# A nanobody on the sheet of ribosomal protein bS6

Our target was bS6, a protein of the small ribosomal subunit, from Candidatus Levybacteria. The site lay across its beta strands, where hydrophobic and aromatic side chains sat among polar and charged ones. Every structure and binding effect described here was predicted by computation rather than measured.

The target sequence: MRKYQLTLVTKSSDSAKKKAIDSVKGMLKAAKIEKEEELGEKDLAYSIKRETKGFYTNYLFSADSLPAGFEKRLNADENVLRFLVIKL

The starting nanobody, 124 residues long: QVQLQESGGGLVQAGDSLRLSCAASGRTSSINYMGWFRQAPGKEREFVAGIDLSDGSTHYADFVKGRFTISRDNVKNTVYLQMNSLKPEDTAVYYCAAHKSLFLLIMGELYDYWGQGTQVTVSS

Predicted complex (target, then binder):
Amino acid sequence: MRKYQLTLVTKSSDSAKKKAIDSVKGMLKAAKIEKEEELGEKDLAYSIKRETKGFYTNYLFSADSLPAGFEKRLNADENVLRFLVIKL
Amino acid sequence: QVQLQESGGGLVQAGDSLRLSCAASGRTSSINYMGWFRQAPGKEREFVAGIDLSDGSTHYADFVKGRFTISRDNVKNTVYLQMNSLKPEDTAVYYCAAHKSLFLLIMGELYDYWGQGTQVTVSS
Repeated sequence: MRKYQLTLVTKSSDSAKKKAIDSVKGMLKAAKIEKEEELGEKDLAYSIKRETKGFYTNYLFSADSLPAGFEKRLNADENVLRFLVIKL
Repeated sequence: QVQLQESGGGLVQAGDSLRLSCAASGRTSSINYMGWFRQAPGKEREFVAGIDLSDGSTHYADFVKGRFTISRDNVKNTVYLQMNSLKPEDTAVYYCAAHKSLFLLIMGELYDYWGQGTQVTVSS
């Protein structure tokens, strides 16, 4: 098992945030999510997908490897503004 | 209510070393991580290094490539950035930053407290 950290930046509306978070948790269903922290809405340094603010959420999770196509699916999600995956 | 004060910046030549210090004061028990960012003229502020104040674990930006070391003195609430093998491309204002999150953060917008910065200039 390896530990990973995901920082997820979503559109700030409650529906967009929920859709993005549900998608992430669906992709991580075989992993063990050890921590989740909502860091809240922050101003973006520059607009992303026409948004000037984003909602930041962190996940610490354990898995043997990242799910297949994890980063590709996050890149394609219209509700995800930015993300960062760190292998710990 | 945390104040951060950087020191140790200056003008050096390529290949030299420099040690930056950041002293934290105020309600320092509320912060969990400290780190360093830098901003060169005309560029975006970028993460350099961070340290977890509870267990001392560290994380470095890829461009560091082992040249910089972050360390701490929890008794004095001070972190240090030892910068070795300096290059002209390391020229920037270096900022100390701190946050309350339970996570390592490398995105600057997530940091709660910032120092005013210290200039590091590396001449060729």

Numbering is sequential along each chain and follows no antibody scheme. The nanobody met the target through its third binding loop, CDR3. Each variant was made from the best design so far, which I will call the reference, and compared with it.

## The middle of CDR3 and the sheet

The predicted affinity of the leucine 104 to proline variant, set against the starting reference, came out behind. The backbone of binder Leu104 had formed a hydrogen bond with target Gln5, and the variant could not be placed reliably. Proline lacks an amide hydrogen and restricts the backbone, either of which may have disturbed that bond. Leucine stayed.

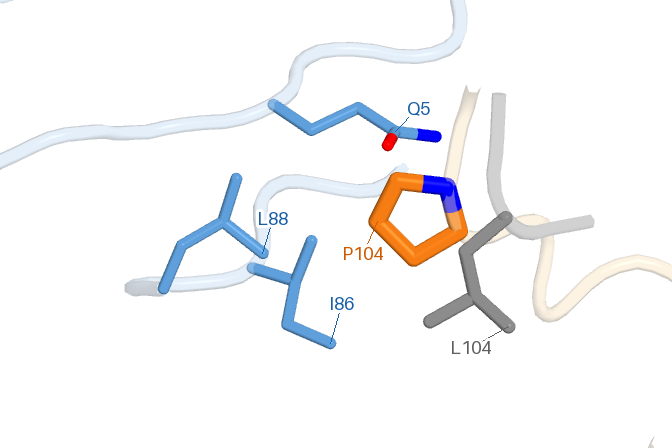
Leucine 104 to proline, with the old side chain gray, the new one orange, and target Gln5, Ile86 and Leu88 blue. In every panel, a dashed line is a polar contact in that particular model; the text follows the consensus of the predictions, so the two can differ.

Following isoleucine 106 to methionine and methionine 107 to tryptophan, the nanobody was predicted to bind more strongly. Binder Met106 kept target Leu84 and reached Ile86. Trp107 retained target Thr7, Tyr56, Arg82 and Leu84 while adding Val9 and Phe83, and binder Phe103 picked up target Glu36. Broader coverage of the sheet probably helped, though this comparison could not apportion the credit. Both mutations entered the reference.

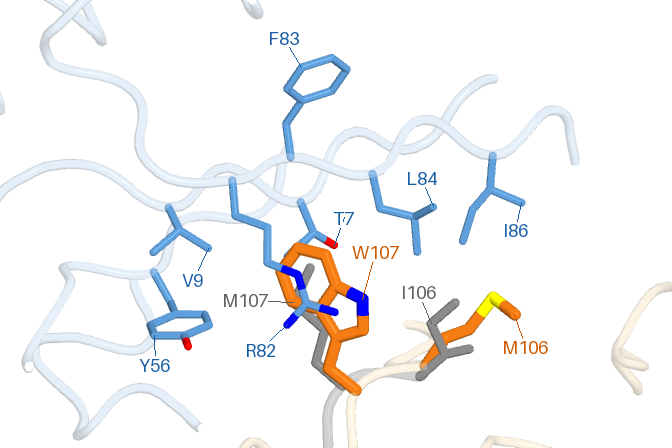
Isoleucine 106 to methionine and methionine 107 to tryptophan, with target Val9, Tyr56, Phe83, Leu84 and Ile86.

## CDR1 and the rim of the site

Modelled binding, given tyrosine 33 to glycine and leucine 102 to proline, rose. Position 33, in CDR1, had no lasting contact either way. Binder Leu102 had only grazed target Lys35 and Glu37, whereas Pro102 rested against Glu37. Proline may have steadied the loop here, but neither mutation was tested alone. Both were carried forward.

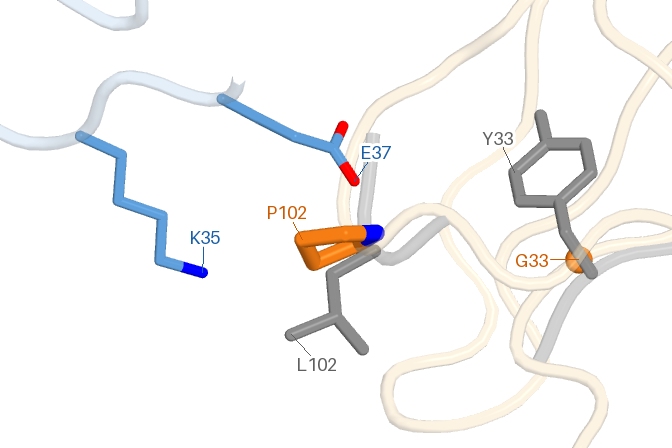
Tyrosine 33 to glycine and leucine 102 to proline, with target Lys35 and Glu37.

The leucine 104 to phenylalanine variant showed essentially unchanged binding in the prediction. The backbone hydrogen bond to target Gln5 survived, and the ring settled against target Leu88. That added contact brought no clear benefit, so the reference kept its leucine.

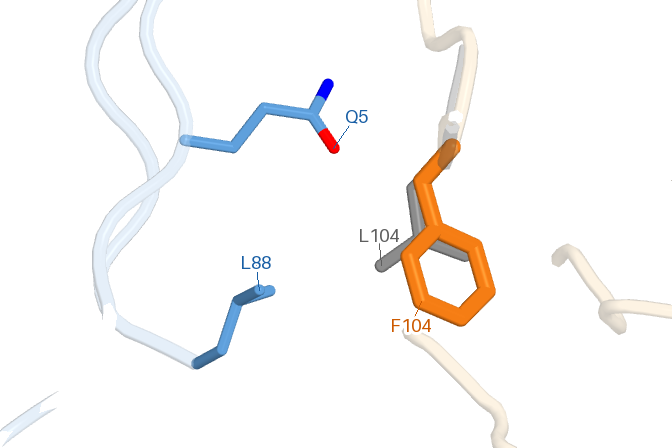
Leucine 104 to phenylalanine, beside target Gln5 and Leu88.

When serine 30 to isoleucine was introduced, what we saw was roughly steady predicted binding. This CDR1 position had no persistent contact with the target before or after, so the larger hydrophobic side chain presumably had nothing to cover. The mutation was not kept.

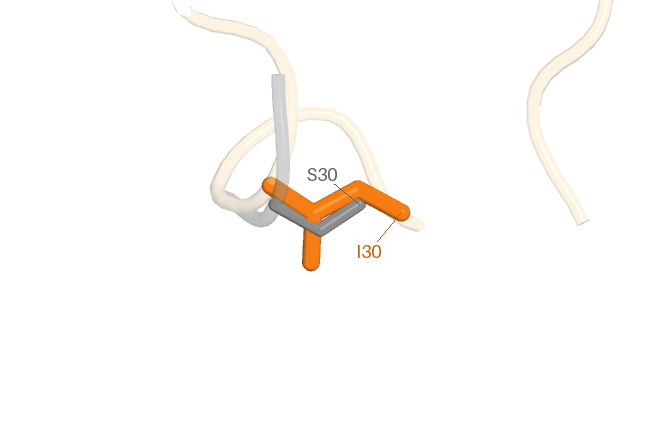
Serine 30 to isoleucine, with no target residue near enough to be drawn.

## The flanks of CDR3

The computed affinity of the variant combining phenylalanine 103 to tryptophan with glutamate 109 to lysine came out far behind the reference. Binder Phe103 had nestled among target Gln5, Lys35, Glu36, Glu37, Asn58, Tyr59 and Leu60, while Glu109 had formed a salt bridge with target Arg82. No dependable arrangement emerged for the variant, and it was dropped. Lysine may have repelled the arginine, and the larger ring may have fitted poorly.

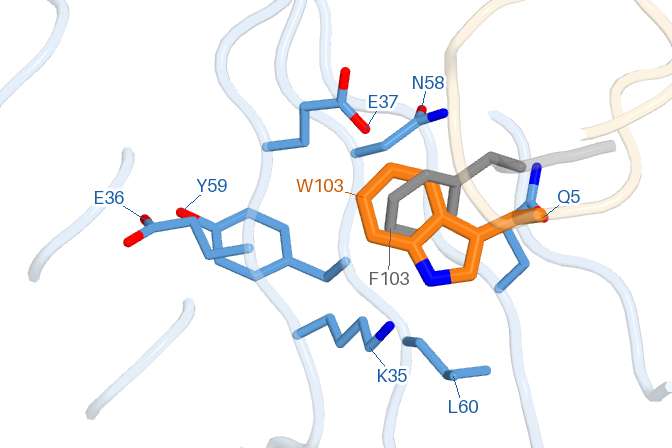
Phenylalanine 103 to tryptophan, among target Gln5, Lys35, Glu37, Asn58, Tyr59 and Leu60.

Following proline 102 to threonine and phenylalanine 103 to tryptophan, the nanobody was expected to bind more weakly. Thr102 made a hydrogen bond to target Lys35, and Trp103 made one to target Glu37 while losing Glu36. Meanwhile, binder Ser101 lost its own bond to Glu37, and binder Leu110 left target Leu39. The new hydrogen bonds apparently came at the expense of the surrounding fit, and the reference stood.

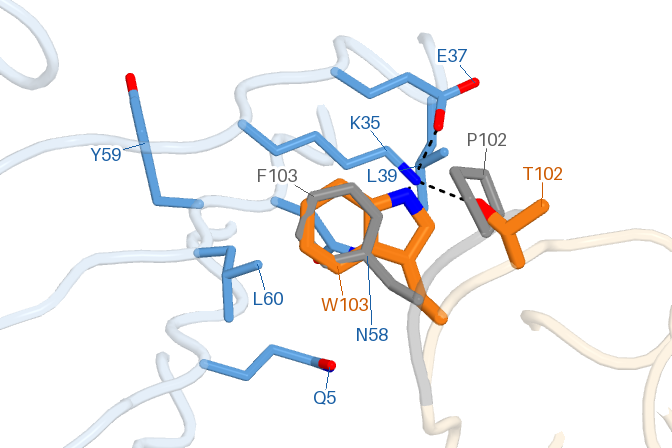
Proline 102 to threonine and phenylalanine 103 to tryptophan, with target Lys35, Glu37, Leu39 and Asn58.

Predicted binding, given glutamate 109 to leucine, dropped sharply. Besides pairing with target Arg82, the glutamate had lain against target Tyr56 and hydrogen bonded to it. Leucine could supply neither the charge nor that bond, and the complex became uncertain. Because this mutation came alone, it suggested that the carboxylate mattered in its own right. Glutamate stayed.

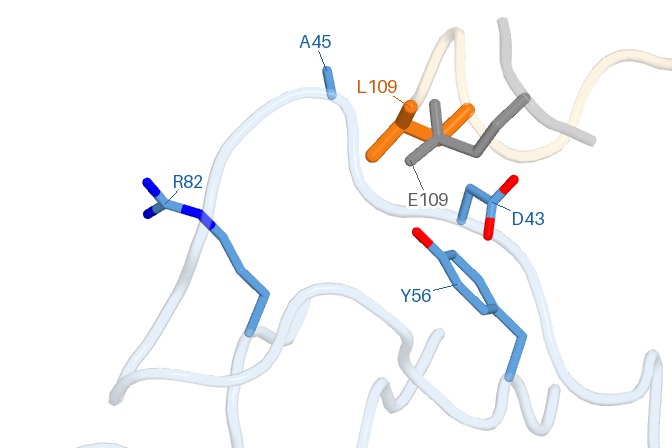
Glutamate 109 to leucine, near target Asp43, Ala45, Tyr56 and Arg82.

The variant with histidine 59 to arginine and leucine 110 to arginine showed far poorer modelled binding. Binder His59, in CDR2, had merely brushed target Ile86, but Leu110 had been tucked against target Leu39, Lys42 and Tyr56. The variant had no trustworthy placement. A positive charge at 110 plausibly suited neither that hydrophobic packing nor the nearby lysine, although either arginine could have contributed. Neither was retained.

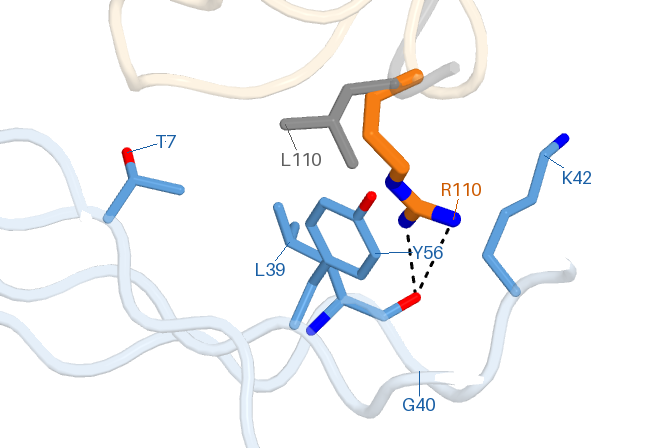
Leucine 110 to arginine, with target Leu39, Lys42 and Tyr56.

When leucine 105 to alanine and leucine 110 to phenylalanine were introduced, what we saw was much looser predicted binding. Binder Leu105 had only skimmed target Asn58, and the new structure was too uncertain to read. The rigid ring may have been too bulky beside target Leu39 and Tyr56, or alanine may have removed support within the loop. Both leucines remained.

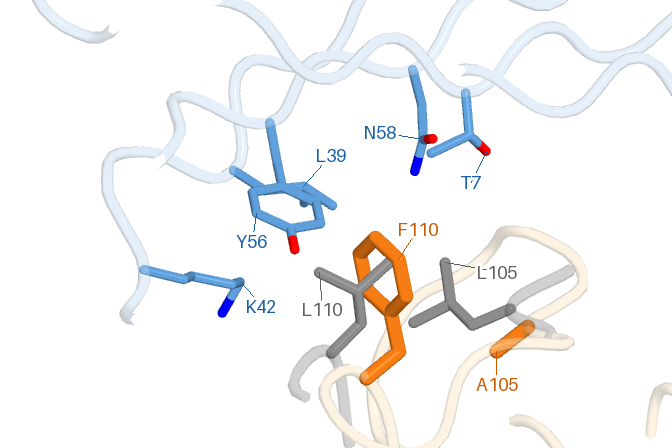
Leucine 105 to alanine and leucine 110 to phenylalanine, with target Leu39, Lys42, Tyr56 and Asn58.

## Across the sheet, and out to CDR2

The predicted affinity of the variant with leucine 104 to phenylalanine and tryptophan 107 to phenylalanine came out behind the reference. Phe104 kept its backbone bond and met target Ile86 and Leu88, and binder Glu44 reached target Tyr46. However, the smaller ring at 107 gave up target Val9 and Phe83. Since the mutation at 104 had been neutral alone, losing tryptophan was the likelier cause. The pair was set aside.

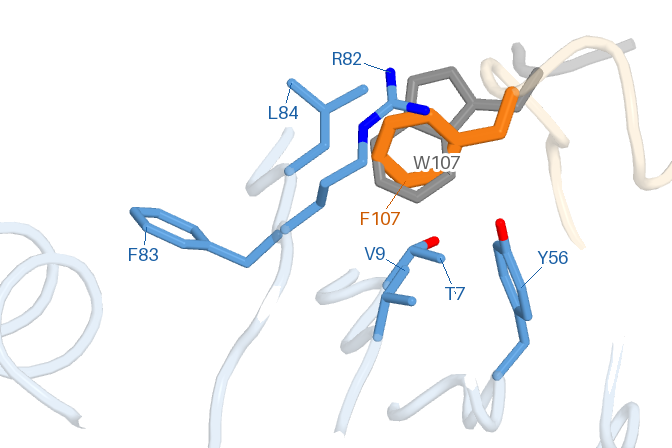
Tryptophan 107 to phenylalanine, over target Thr7, Val9, Tyr56, Arg82, Phe83 and Leu84.

Following serine 101 to valine and phenylalanine 103 to leucine, the nanobody was predicted to bind far more weakly. Valine removed the hydroxyl that could bond to target Glu37, and leucine offered less surface than the ring that had spanned the neighbouring strands. Either loss could have mattered, and there was no convincing bound structure to inspect. The reference held.

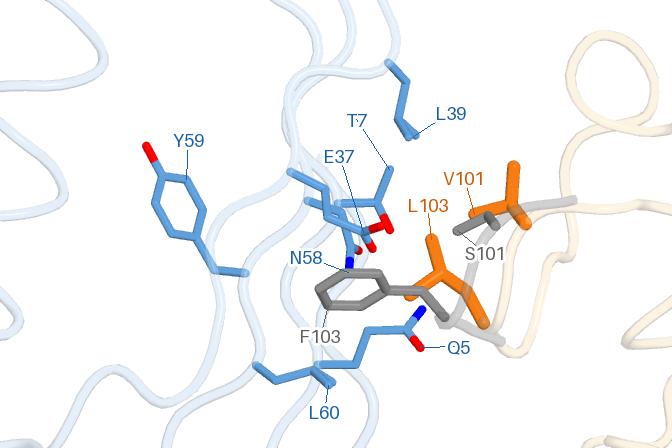
Serine 101 to valine and phenylalanine 103 to leucine, with target Gln5, Glu37, Asn58 and Leu60.

Computed binding, given aspartate 52 to serine and leucine 104 to phenylalanine, rose. Phe104 again preserved the bond to target Gln5 and leaned on target Leu88. Alone, it had made little difference to this same reference, which pointed to Ser52 or to the combination. Yet position 52, in CDR2, had no regular contact with the target in either form, so the contacts did not explain the gain. Both mutations joined the reference.

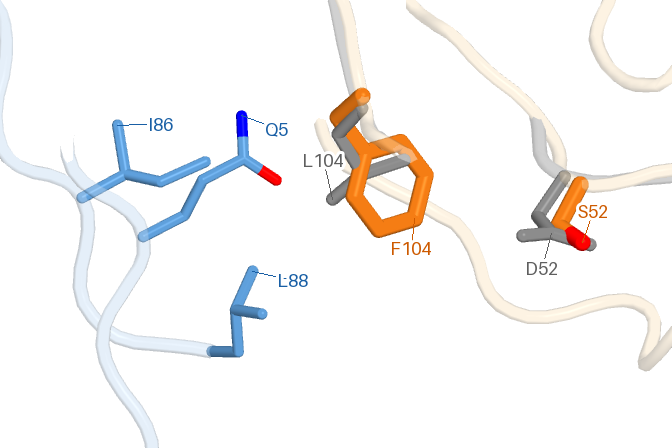
Aspartate 52 to serine and leucine 104 to phenylalanine, with target Gln5, Ile86 and Leu88.

## The hydrophobic stretch of CDR3

The variant with phenylalanine 103 to tyrosine and leucine 105 to phenylalanine showed much poorer predicted binding. Tyr103 hydrogen bonded to target Glu37 but lost Gln5, Glu36 and Tyr59. Phe105 pressed on target Leu39, which the leucine had hardly reached. Binder Ser101 and Leu110 lost their respective contacts with Glu37 and Leu39, so the new side chains may have displaced existing partners. Neither was adopted.

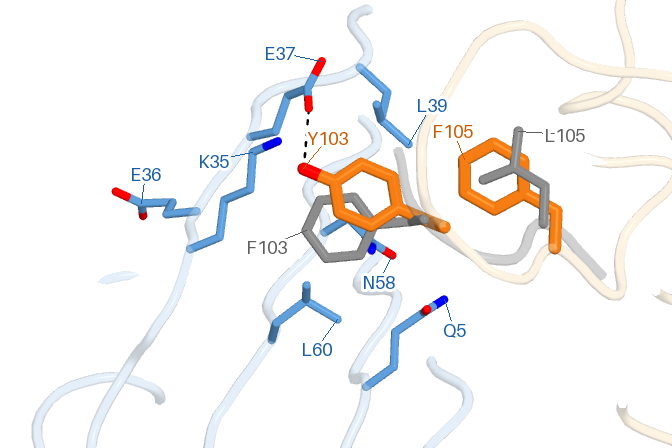
Phenylalanine 103 to tyrosine and leucine 105 to phenylalanine, with target Gln5, Glu36, Glu37, Leu39 and Asn58.

When methionine 106 to leucine was introduced, what we saw was tighter modelled binding. Both side chains lay against target Leu84 and Ile86, so no new partner accounted for it. Leucine may have fitted that hydrophobic patch more snugly, or had less flexibility to lose on binding. This variant became the reference.

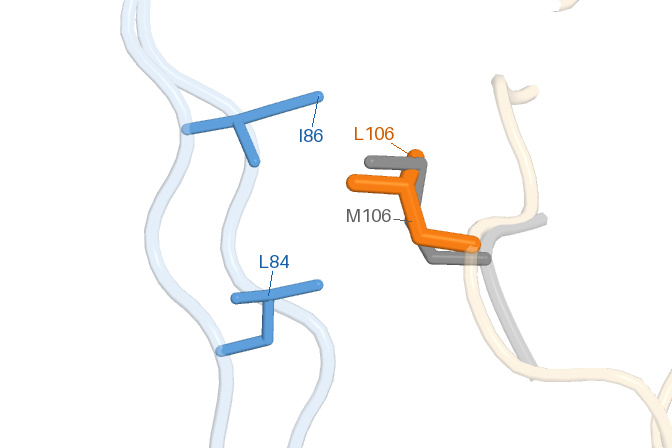
Methionine 106 to leucine, beside target Leu84 and Ile86.

The expected affinity of the phenylalanine 103 to threonine variant, set against the reference, came out far behind. The ring's extensive packing gave way to a hydrogen bond with target Asn58, while binder Pro102 gained contact with target Lys35. A small polar side chain apparently could not replace so much buried surface. Phenylalanine stayed.

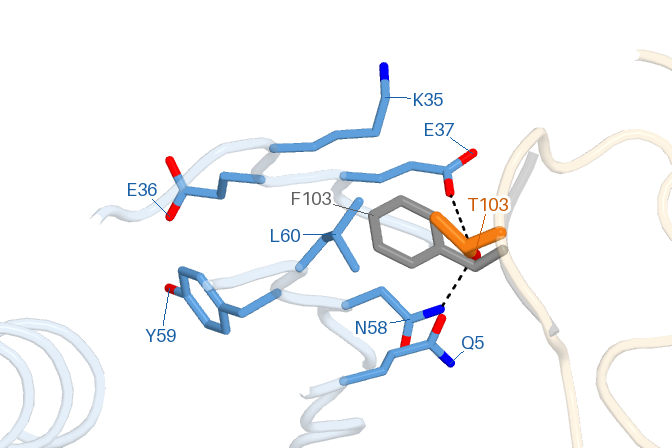
Phenylalanine 103 to threonine, among target Gln5, Lys35, Glu37, Asn58, Tyr59 and Leu60.

Following tryptophan 107 to methionine, the nanobody was computed to bind much more weakly. This return to the starting residue kept target Thr7, Val9, Tyr56 and Arg82 but let go of Phe83 and Leu84. Together with the earlier phenylalanine substitution, it suggested that this patch called for the full breadth of the indole ring. Tryptophan was retained.

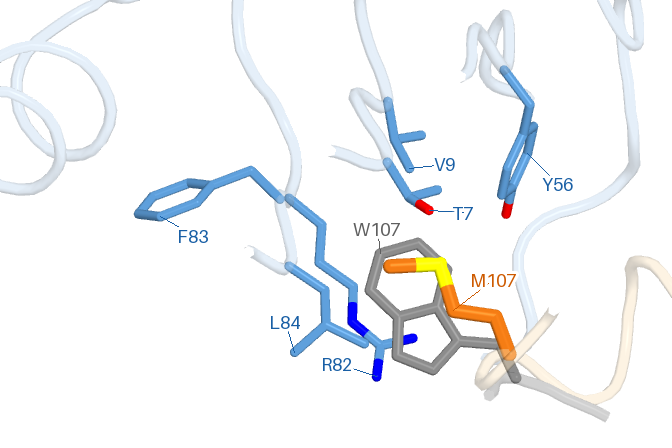
Tryptophan 107 to methionine, over target Thr7, Val9, Tyr56, Arg82, Phe83 and Leu84.

Predicted binding, given phenylalanine 104 to tyrosine and leucine 105 to glutamine, dropped steeply. Tyr104 kept both the backbone bond to target Gln5 and the contact with Leu88. Gln105, like the leucine, grazed target Asn58, and it also brushed Leu39. These similar contacts left the loss unexplained, although added polarity may have unsettled the loop. Neither mutation was kept.

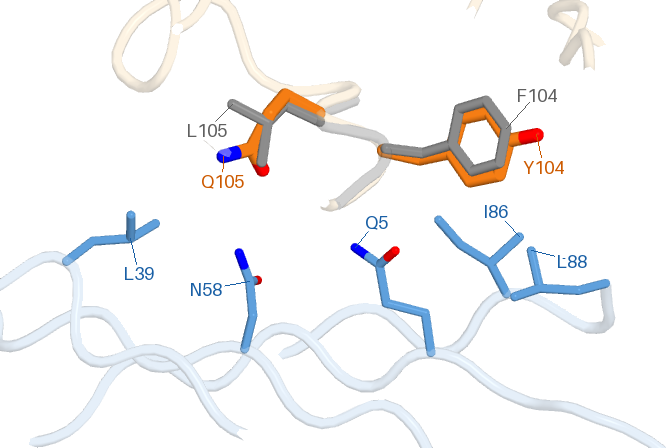
Phenylalanine 104 to tyrosine and leucine 105 to glutamine, with target Gln5, Leu39, Asn58 and Leu88.

## The interface as a whole

The best design was the reference established by methionine 106 to leucine. It differed from the start by Gly33, Ser52, Pro102, Phe104, Leu106 and Trp107, and its predicted binding was far better. Its interface was modelled with confidence and dominated by CDR3, with binder His59 from CDR2 also resting on target Ile86.

Its sequence: QVQLQESGGGLVQAGDSLRLSCAASGRTSSINGMGWFRQAPGKEREFVAGISLSDGSTHYADFVKGRFTISRDNVKNTVYLQMNSLKPEDTAVYYCAAHKSPFFLLWGELYDYWGQGTQVTVSS

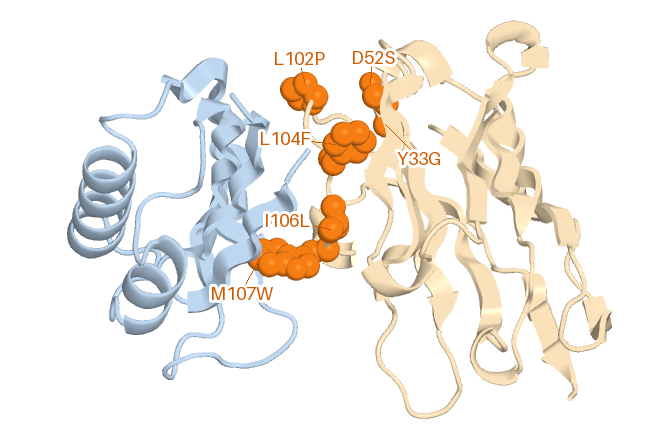
The whole final complex, with the target pale blue, the nanobody pale orange, and side chains that differ from the start as orange spheres.

So what did this target want from a binder? The predictions favored two aromatic anchors: phenylalanine at 103, between the target strands carrying Glu37 and Asn58, and tryptophan at 107, spreading from target Tyr56 to Phe83 and Leu84. Around them they favored glutamate at 109 for target Arg82 and Tyr56, and leucine at 106 for target Leu84 and Ile86. Position 104 accepted leucine or phenylalanine, with its backbone bonded to target Gln5. Binder Ser101, bonded to target Glu37, and binder Leu110, against target Leu39 and Tyr56, also looked worth preserving, as did Leu105, though these were only ever changed alongside another residue.

The predictions argued against proline at 104, removing the negative charge at 109, shrinking 107 or replacing the phenylalanine at 103, and less certainly against extra bulk or positive charge at 110. Above all, they favored keeping broad packing across the sheet over trading it for a new hydrogen bond.